# Interface edits in a nanobody designed against an abasic site processing protein

The target is an abasic site processing protein from Bacillota: MCGRYVLFSDTEIAEIREIIEEVQRKINGEIKTGEIFPTDKAPVLIQEQGIITPEAVKWGFPKKTKGVIINIRTDTTMEDPKWKYRLETSRCIIPSCGFYEWTKKEKKIKYQFNLSDSRALYMAGLWKDFNGERRFTILTTEANDSIKEIHSRMPVVLTHSEMERWMWSYKDALDILKTERPELVKAPA

The starting binder is a nanobody (VHH) of 121 residues: EVQLVESGGGLVQPGGSLTLSCAASGFTFIFPADAWYRQAPGKKRELVAGIRSFGRKSYMDSVKGRFTISRDNAKNSVYLQMNSLRAEDTAVYYCARSNGVKLGEGDMDHWGQGTLVTVSS

Predicted structure:
Amino acid sequence: MCGRYVLFSDTEIAEIREIIEEVQRKINGEIKTGEIFPTDKAPVLIQEQGIITPEAVKWGFPKKTKGVIINIRTDTTMEDPKWKYRLETSRCIIPSCGFYEWTKKEKKIKYQFNLSDSRALYMAGLWKDFNGERRFTILTTEANDSIKEIHSRMPVVLTHSEMERWMWSYKDALDILKTERPELVKAPA
Amino acid sequence: EVQLVESGGGLVQPGGSLTLSCAASGFTFIFPADAWYRQAPGKKRELVAGIRSFGRKSYMDSVKGRFTISRDNAKNSVYLQMNSLRAEDTAVYYCARSNGVKLGEGDMDHWGQGTLVTVSS
Repeated sequence: MCGRYVLFSDTEIAEIREIIEEVQRKINGEIKTGEIFPTDKAPVLIQEQGIITPEAVKWGFPKKTKGVIINIRTDTTMEDPKWKYRLETSRCIIPSCGFYEWTKKEKKIKYQFNLSDSRALYMAGLWKDFNGERRFTILTTEANDSIKEIHSRMPVVLTHSEMERWMWSYKDALDILKTERPELVKAPA
Repeated sequence: EVQLVESGGGLVQPGGSLTLSCAASGFTFIFPADAWYRQAPGKKRELVAGIRSFGRKSYMDSVKGRFTISRDNAKNSVYLQMNSLRAEDTAVYYCARSNGVKLGEGDMDHWGQGTLVTVSS
């Protein structure tokens, strides 16, 4: 499951820098960069009043029991009425500079995953307001060949052309969740 | 498909004012970065004003204080208010939209057909 990603304000990634700067302007402060952990606040692209805008959103839906829901499986969102409602009404995009996964072998090796042609990596998510606090969770799907030897699940990585369709159309969002995700490249981290 | 249509060009006296409009049709891009370019006869097309994805504005030096770019996301429209017009502002004005955050000419993914502004007495 995706439980760690990275976000840099590197000038070479202009989209990520502008997203971070806009969130910092809105909160009148600094937002965490580097490794992003569950329960951190991070920049998330949400739709609000017909506009896509970056907001500071906390990672993980609260549970009645202890803990948070940091990931949700795509098949669960299509079958469970509560999650289907989130998918219909509350899609978001999580900007990143890549995500981490560890091998399950005796020696855990940390890998960073990226697209081969971009240092930015956008993940599909869902959000919800919990008593005035917005929270997000990252959608996961079955790992493709580029990651399956490391982990059986992967985040739903969106292509640049899929980002608009994901945010504006529920029908297109369903089609995206049925489409194979792009191949990733990995590097020891 | 995104299409951009400019309007509001015409003949105006020096010192006059004009408002250009750019209506975008099609799907609203997630990072709308918009610009007005202009091209006078025999000259290179030049960036006049830009508005970045989250509203930050920029202007070429010669129009700063006279021209104002704005965007109405609800109407999917971009505007250029031009005040204190001069003969040197005579050009075809183009609306352009980038699918990314950059405002360079090579970064623009969509262009309008242009609207002529003539400033003469």

Numbering is sequential along each chain and follows no antibody scheme. All structures are computed, and every effect on binding is a prediction from the modelled interface, not a measurement.

The target site combines a glutamate-rich helix (Ala14 to Arg25), strand residues including Leu45, Ile52 and Pro54, and a second helical stretch (His160 to Trp168). In the starting binder's CDR1 loop, Phe29 rests on target His160, Ile30 on target Ile52, Met163 and Glu164, and Phe31 on target Ile19, Leu45 and Met163. In CDR2, Arg52 forms a salt bridge with target Glu18, Phe54 covers target Glu18, Ile19, Glu22 and Pro54, and Arg56 lies near the like-charged target Arg25. In CDR3, Val101 meets target Ala14, Glu15 and Glu18.

Each candidate is compared with the baseline, the best design so far.

## Candidate 1: phenylalanine 27 to histidine, threonine 28 to lysine, phenylalanine 31 to glutamine

In the presence of these CDR1 edits, predicted binding appears diminished. No reliable pose emerges. Binder Phe27 and Thr28 only graze the target in the baseline, so replacing the well-packed Phe31 with a polar residue is a plausible cause, though not an isolated one. The baseline stands.

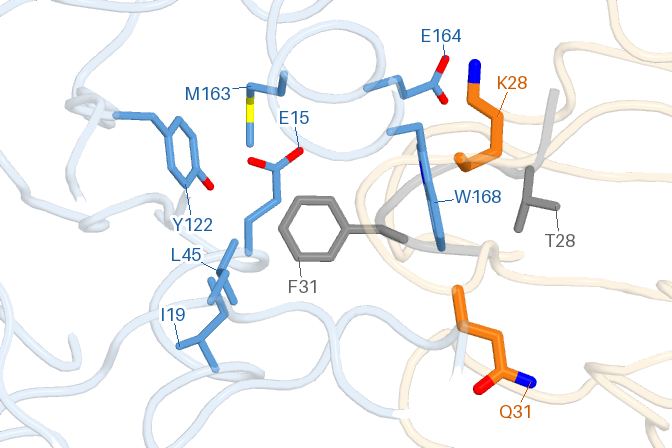
Phenylalanine 31 to glutamine and threonine 28 to lysine are overlaid on the earlier pose (old side chains gray, new orange), with target residues including Ile19, Met163 and Trp168 in blue. Only one of the repeated predictions is pictured each time, with dashes for its possible hydrogen bonds; the text goes by what most predictions agree on, which may be fewer bonds.

## Candidate 2: glycine 100 to asparagine

With this CDR3 edit, computed binding goes up. The glycine brushes target Glu15, whereas the asparagine has no stable partner on the target, so the contacts do not explain the gain. Asn100 enters the baseline.

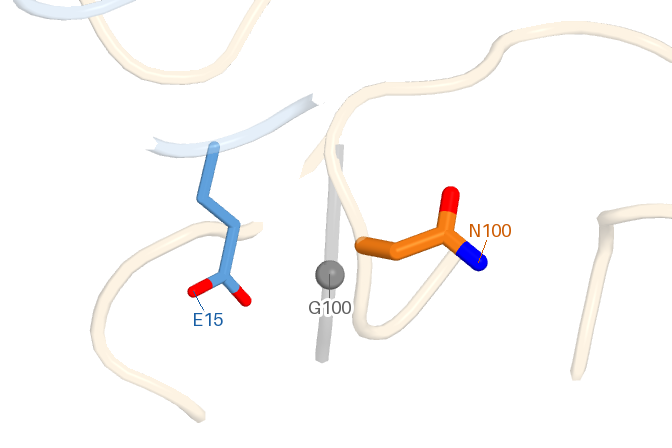
Glycine 100 to asparagine is shown with target Glu15.

## Candidate 3: threonine 28 to valine, phenylalanine 29 to tyrosine, alanine 33 to valine

In modelled binding, this CDR1 variant is improved. Position 28 goes from grazing target Glu164 to a backbone hydrogen bond with target Trp168, and binder Phe27 now packs against that tryptophan. Position 29 loses its packing on target His160 and Glu164 and its backbone hydrogen bond to the latter, keeping only a light touch. Position 33 remains without steady contact. The loop may settle differently, but no single edit can take the credit. All three carry forward.

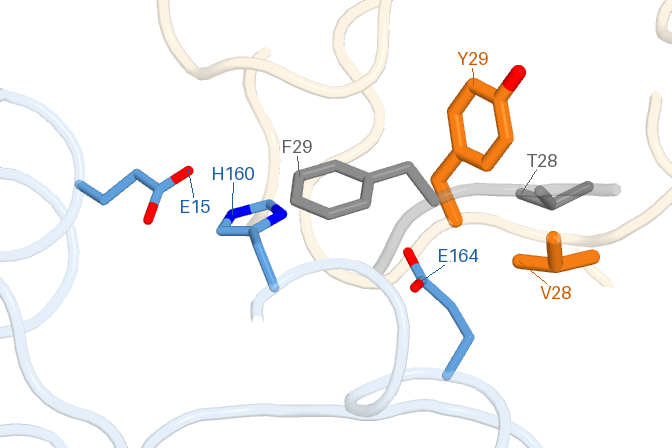
Phenylalanine 29 to tyrosine and threonine 28 to valine are shown with target Glu15, His160 and Glu164.

## Candidate 4: phenylalanine 54 to tyrosine, valine 101 to glycine

Predicted binding deteriorates sharply against the baseline, and the binder cannot be placed with confidence. Tyrosine adds a hydroxyl to a ring fitted against target Glu18, Ile19, Glu22, Thr53 and Pro54, while glycine removes the side chain covering target Ala14 and Glu15. A buried polar group, lost packing or both could be responsible. Neither edit is kept.

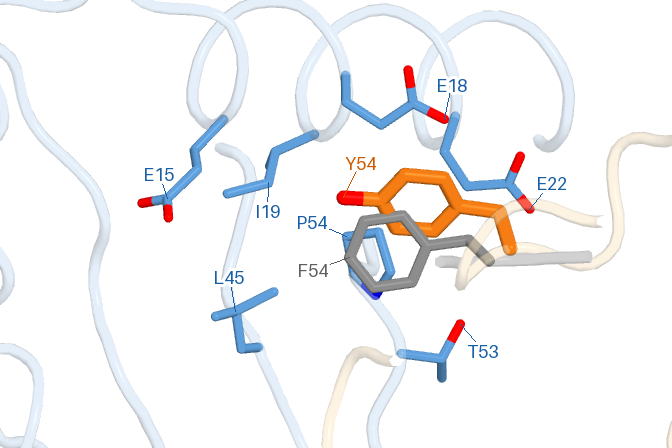
Phenylalanine 54 to tyrosine is overlaid on the earlier pose, near target Glu18, Ile19, Glu22 and Pro54.

## Candidate 5: glycine 106 to serine

With serine present, computed binding appears essentially unaffected. This CDR3 position makes no lasting target contact with either residue, consistent with its tolerance. The baseline keeps glycine.

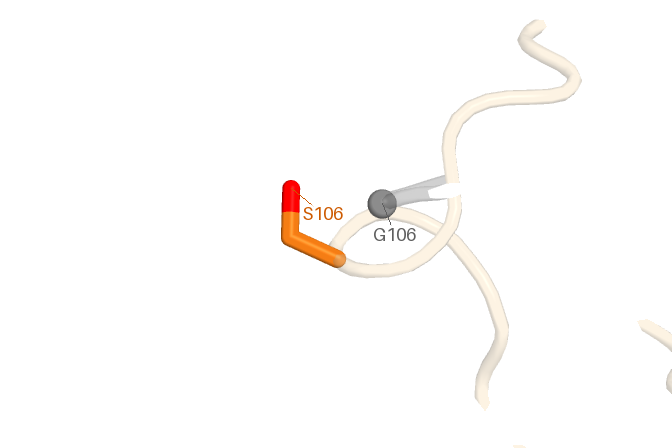
Glycine 106 to serine is shown with no target residue near enough to draw.

## Candidate 6: phenylalanine 27 to tryptophan, valine 28 to phenylalanine, phenylalanine 54 to tryptophan

With these larger side chains, predicted binding goes down. Position 27 loses its packing on target Glu164 and Trp168 and only skims the former. Position 28 trades its backbone hydrogen bond to target Trp168 for packing. Binder Trp54 keeps the old ring's partners except target Thr53. The added bulk may fit less well, although the responsible position is unresolved. The edits are dropped.

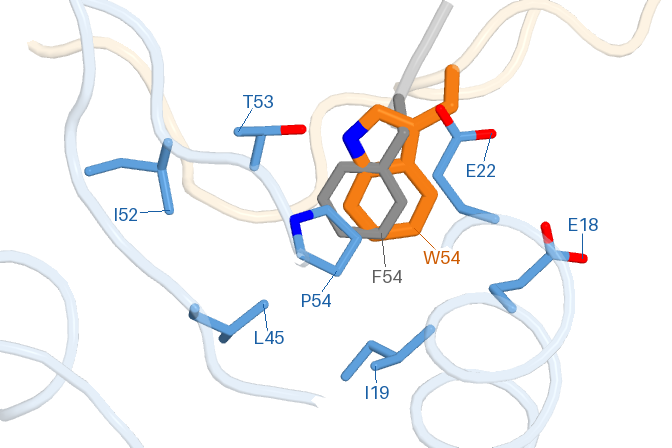
Phenylalanine 54 to tryptophan is shown among target Glu18, Ile19, Glu22, Thr53 and Pro54.

## Candidate 7: phenylalanine 31 to alanine, phenylalanine 54 to isoleucine, valine 101 to glycine

In expected binding, this variant is severely impaired, and it has no dependable pose. The edits shrink a hydrophobic contact in every loop, removing both rings that meet target Ile19 and the valine over target Ala14. Their combined loss probably leaves too little packing to seat the binder. The baseline is retained.

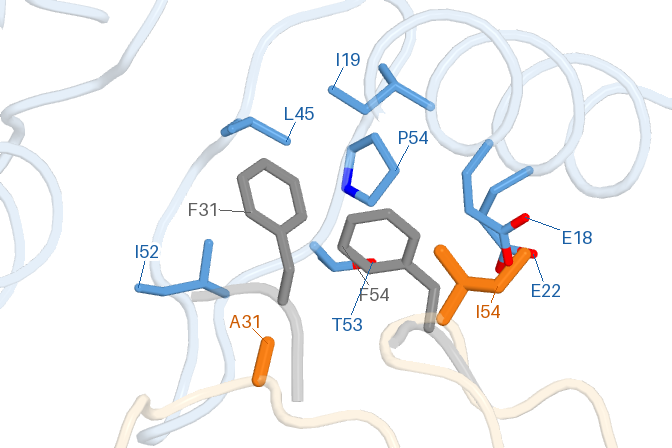
Phenylalanine 54 to isoleucine and phenylalanine 31 to alanine are overlaid on the earlier pose, near target Ile19, Leu45 and Pro54.

## Candidate 8: asparagine 99 to aspartate, glycine 106 to glutamate

Modelled binding holds roughly steady against the baseline. In CDR3, position 99 gives up its hydrogen bond to target Glu164, and position 106 still finds no partner. Binder Phe27 also leaves target Trp168. Both lost contacts therefore seem dispensable here. The edits are not adopted.

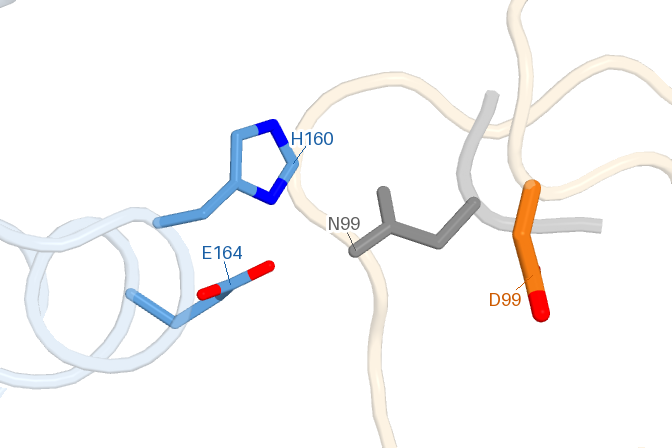
Asparagine 99 to aspartate is shown with target His160 and Glu164.

## Candidate 9: arginine 52 to threonine, asparagine 99 to aspartate

In the presence of this pair, predicted binding appears reduced. The short, neutral threonine loses the salt bridge to target Glu18, and position 99 again loses its bond to target Glu164. Elsewhere, binder Phe27 leaves target Trp168, binder Ile30 loses its backbone hydrogen bond to target Glu164, and binder Arg56 switches its salt bridge from target Glu21 to Glu22. Because candidate 8 tolerates Asp99, removal of the arginine is the likelier cause. The baseline stands.

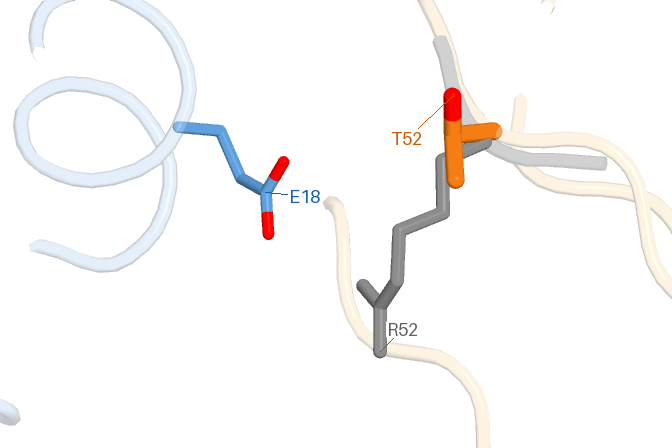
Arginine 52 to threonine is shown with target Glu18.

## Candidate 10: phenylalanine 31 to isoleucine, serine 53 to threonine, glycine 106 to glutamate

With these edits, computed binding goes down steeply, and no trustworthy pose results. In the baseline, Phe31 nestles among target Glu15, Ile19, Leu45, Tyr122 and Met163, while CDR2 Ser53 only brushes target Glu18. Binder Glu106 is tolerated in candidate 8. Branched isoleucine may be a poor substitute for the flat ring, though an effect of the threonine cannot be excluded. Nothing carries forward.

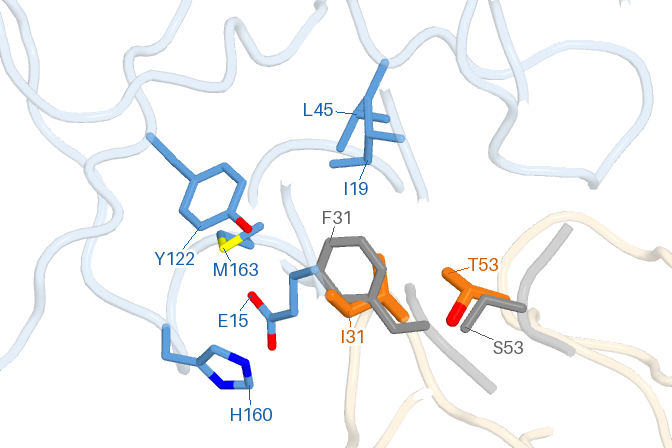
Phenylalanine 31 to isoleucine and serine 53 to threonine are overlaid on the earlier pose, near target Ile19, Leu45, Tyr122 and Met163.

## Candidate 11: proline 32 to arginine, lysine 102 to glutamate

In predicted binding, this variant is improved. CDR1 position 32 has no steady target contact before or after, CDR3 position 102 gains only a faint touch on target Ala14, and binder Phe27 loses target Trp168. These contacts do not account for the gain, which might reflect a freer backbone or the charge reversal. Both edits join the baseline.

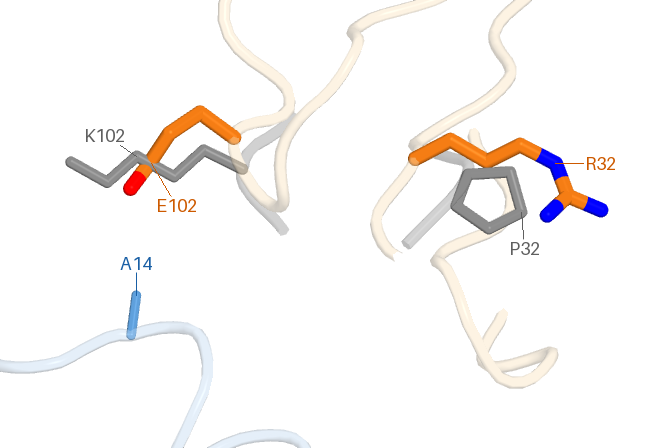
Lysine 102 to glutamate and proline 32 to arginine are shown with target Ala14.

## Candidate 12: valine 101 to histidine

Computed binding deteriorates relative to the baseline. Histidine keeps the valine's contacts with target Ala14 and Glu15 but loses Glu18. Binder Tyr29 gains packing on target His160, while binder Phe27 loses it on target Glu164. This single edit suggests that an aliphatic group suits the helix face better than a polar ring. Valine stays.

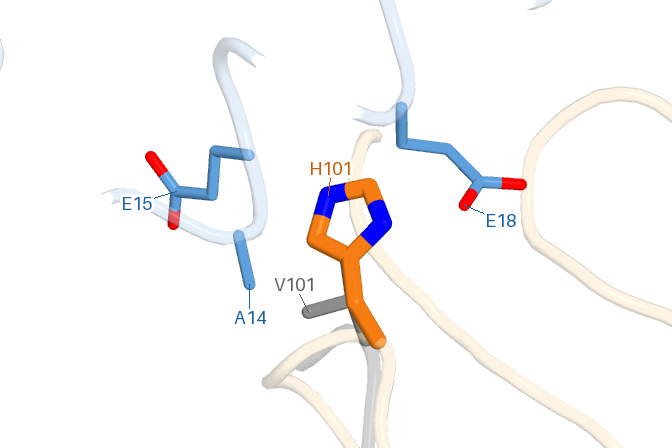
Valine 101 to histidine is shown with target Ala14, Glu15 and Glu18.

## Candidate 13: phenylalanine 27 to tyrosine, phenylalanine 31 to glutamine

With both edits present, modelled binding appears diminished. Position 27 moves from target Glu164 to Ser161. Binder Gln31 still packs against target Glu15 and Ile19, and hydrogen bonds to the target's Glu15 backbone and Tyr122, while binder Phe54 gains target Leu45. The new polar bonds may not repay the loss of aromatic packing, although the tyrosine could also contribute. Neither edit is kept.

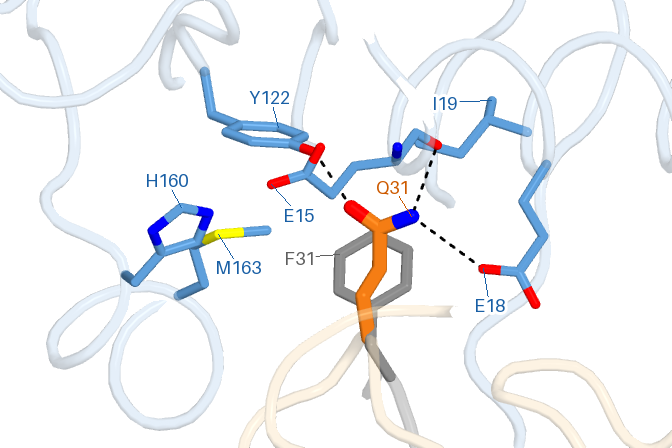
Phenylalanine 31 to glutamine is shown among target Glu15, Ile19 and Tyr122.

## Candidate 14: tyrosine 29 to phenylalanine, valine 101 to leucine

With this pair, predicted binding stays about level. Either ring at position 29 merely grazes target Glu164. Leucine covers target Ala14, Glu15 and Glu18 as valine does, consistent with an aliphatic preference that allows a little extra size. The baseline is unchanged.

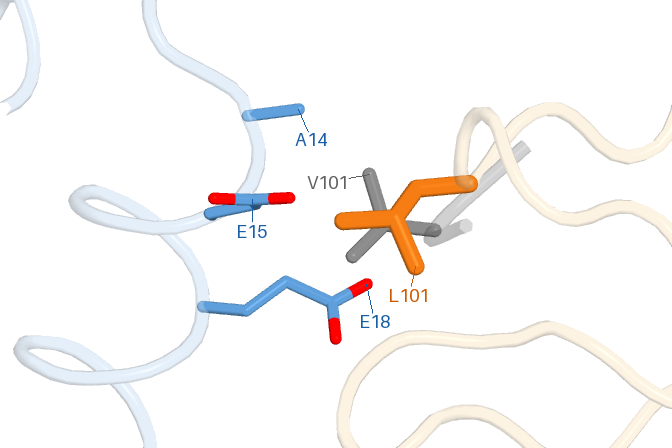
Valine 101 to leucine is shown with target Ala14, Glu15 and Glu18.

## Candidate 15: valine 28 to isoleucine, asparagine 100 to glycine, glycine 106 to serine

In computed binding, this variant is improved. Isoleucine, like valine, lightly touches target Glu164 and Trp168, and positions 100 and 106 have no stable contacts before or after, leaving the gain unexplained. The set reverses the favorable edit of candidate 2 and includes the neutral one of candidate 5, so effects may depend on context. All three edits are kept.

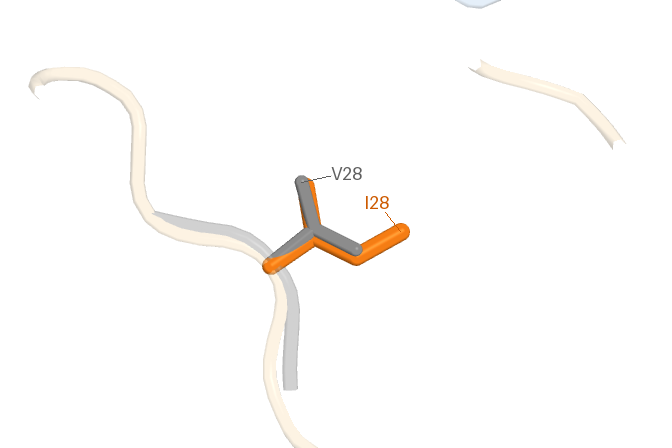
Valine 28 to isoleucine is shown with no target residue near enough to draw.

## The resulting design

Candidate 15 is the best design overall: EVQLVESGGGLVQPGGSLTLSCAASGFIYIFRVDAWYRQAPGKKRELVAGIRSFGRKSYMDSVKGRFTISRDNAKNSVYLQMNSLRAEDTAVYYCARSNGVELGESDMDHWGQGTLVTVSS

Its net edits are threonine 28 to isoleucine, phenylalanine 29 to tyrosine, proline 32 to arginine, alanine 33 to valine, lysine 102 to glutamate and glycine 106 to serine. Predicted binding is far better than at the start, and the interface is modelled with moderate confidence. Binder Glu102 now forms a salt bridge with target Arg17.

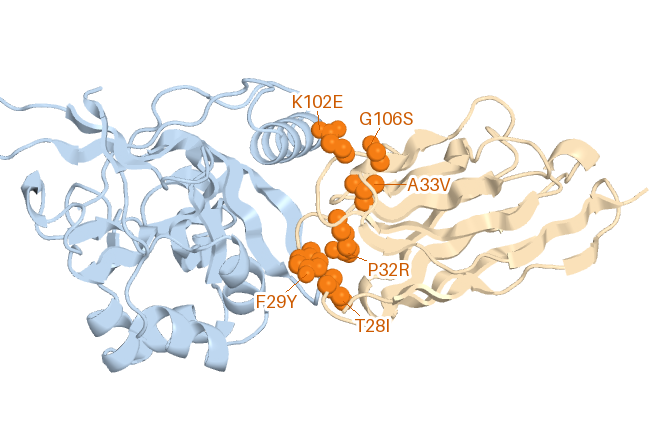
The whole final complex is shown with the target pale blue, the binder pale orange and side chains that differ from the start as orange spheres.

## What the predictions favor against this target

The predictions favor hydrophobic packing around target Ile19 and along its helix. Binder Phe31 meets target Glu15, Ile19 and Tyr122, and binder Phe54 spans the helix and target Thr53 and Pro54. Every candidate replacing either ring fares worse, though always alongside other edits. Binder position 101 suits valine or leucine, and binder Phe27 and Ile30 cover the region around target Glu164.

Charge preferences appear local. Arginine seems preferable to threonine at binder position 52, although its salt bridge to target Glu18 is not among the final contacts, and glutamate at 102 complements target Arg17.

The predictions argue against smaller, more polar or bulkier replacements for the central rings, and against histidine or glycine at 101. The gains come from edits around these anchors, often without a direct contact to explain them.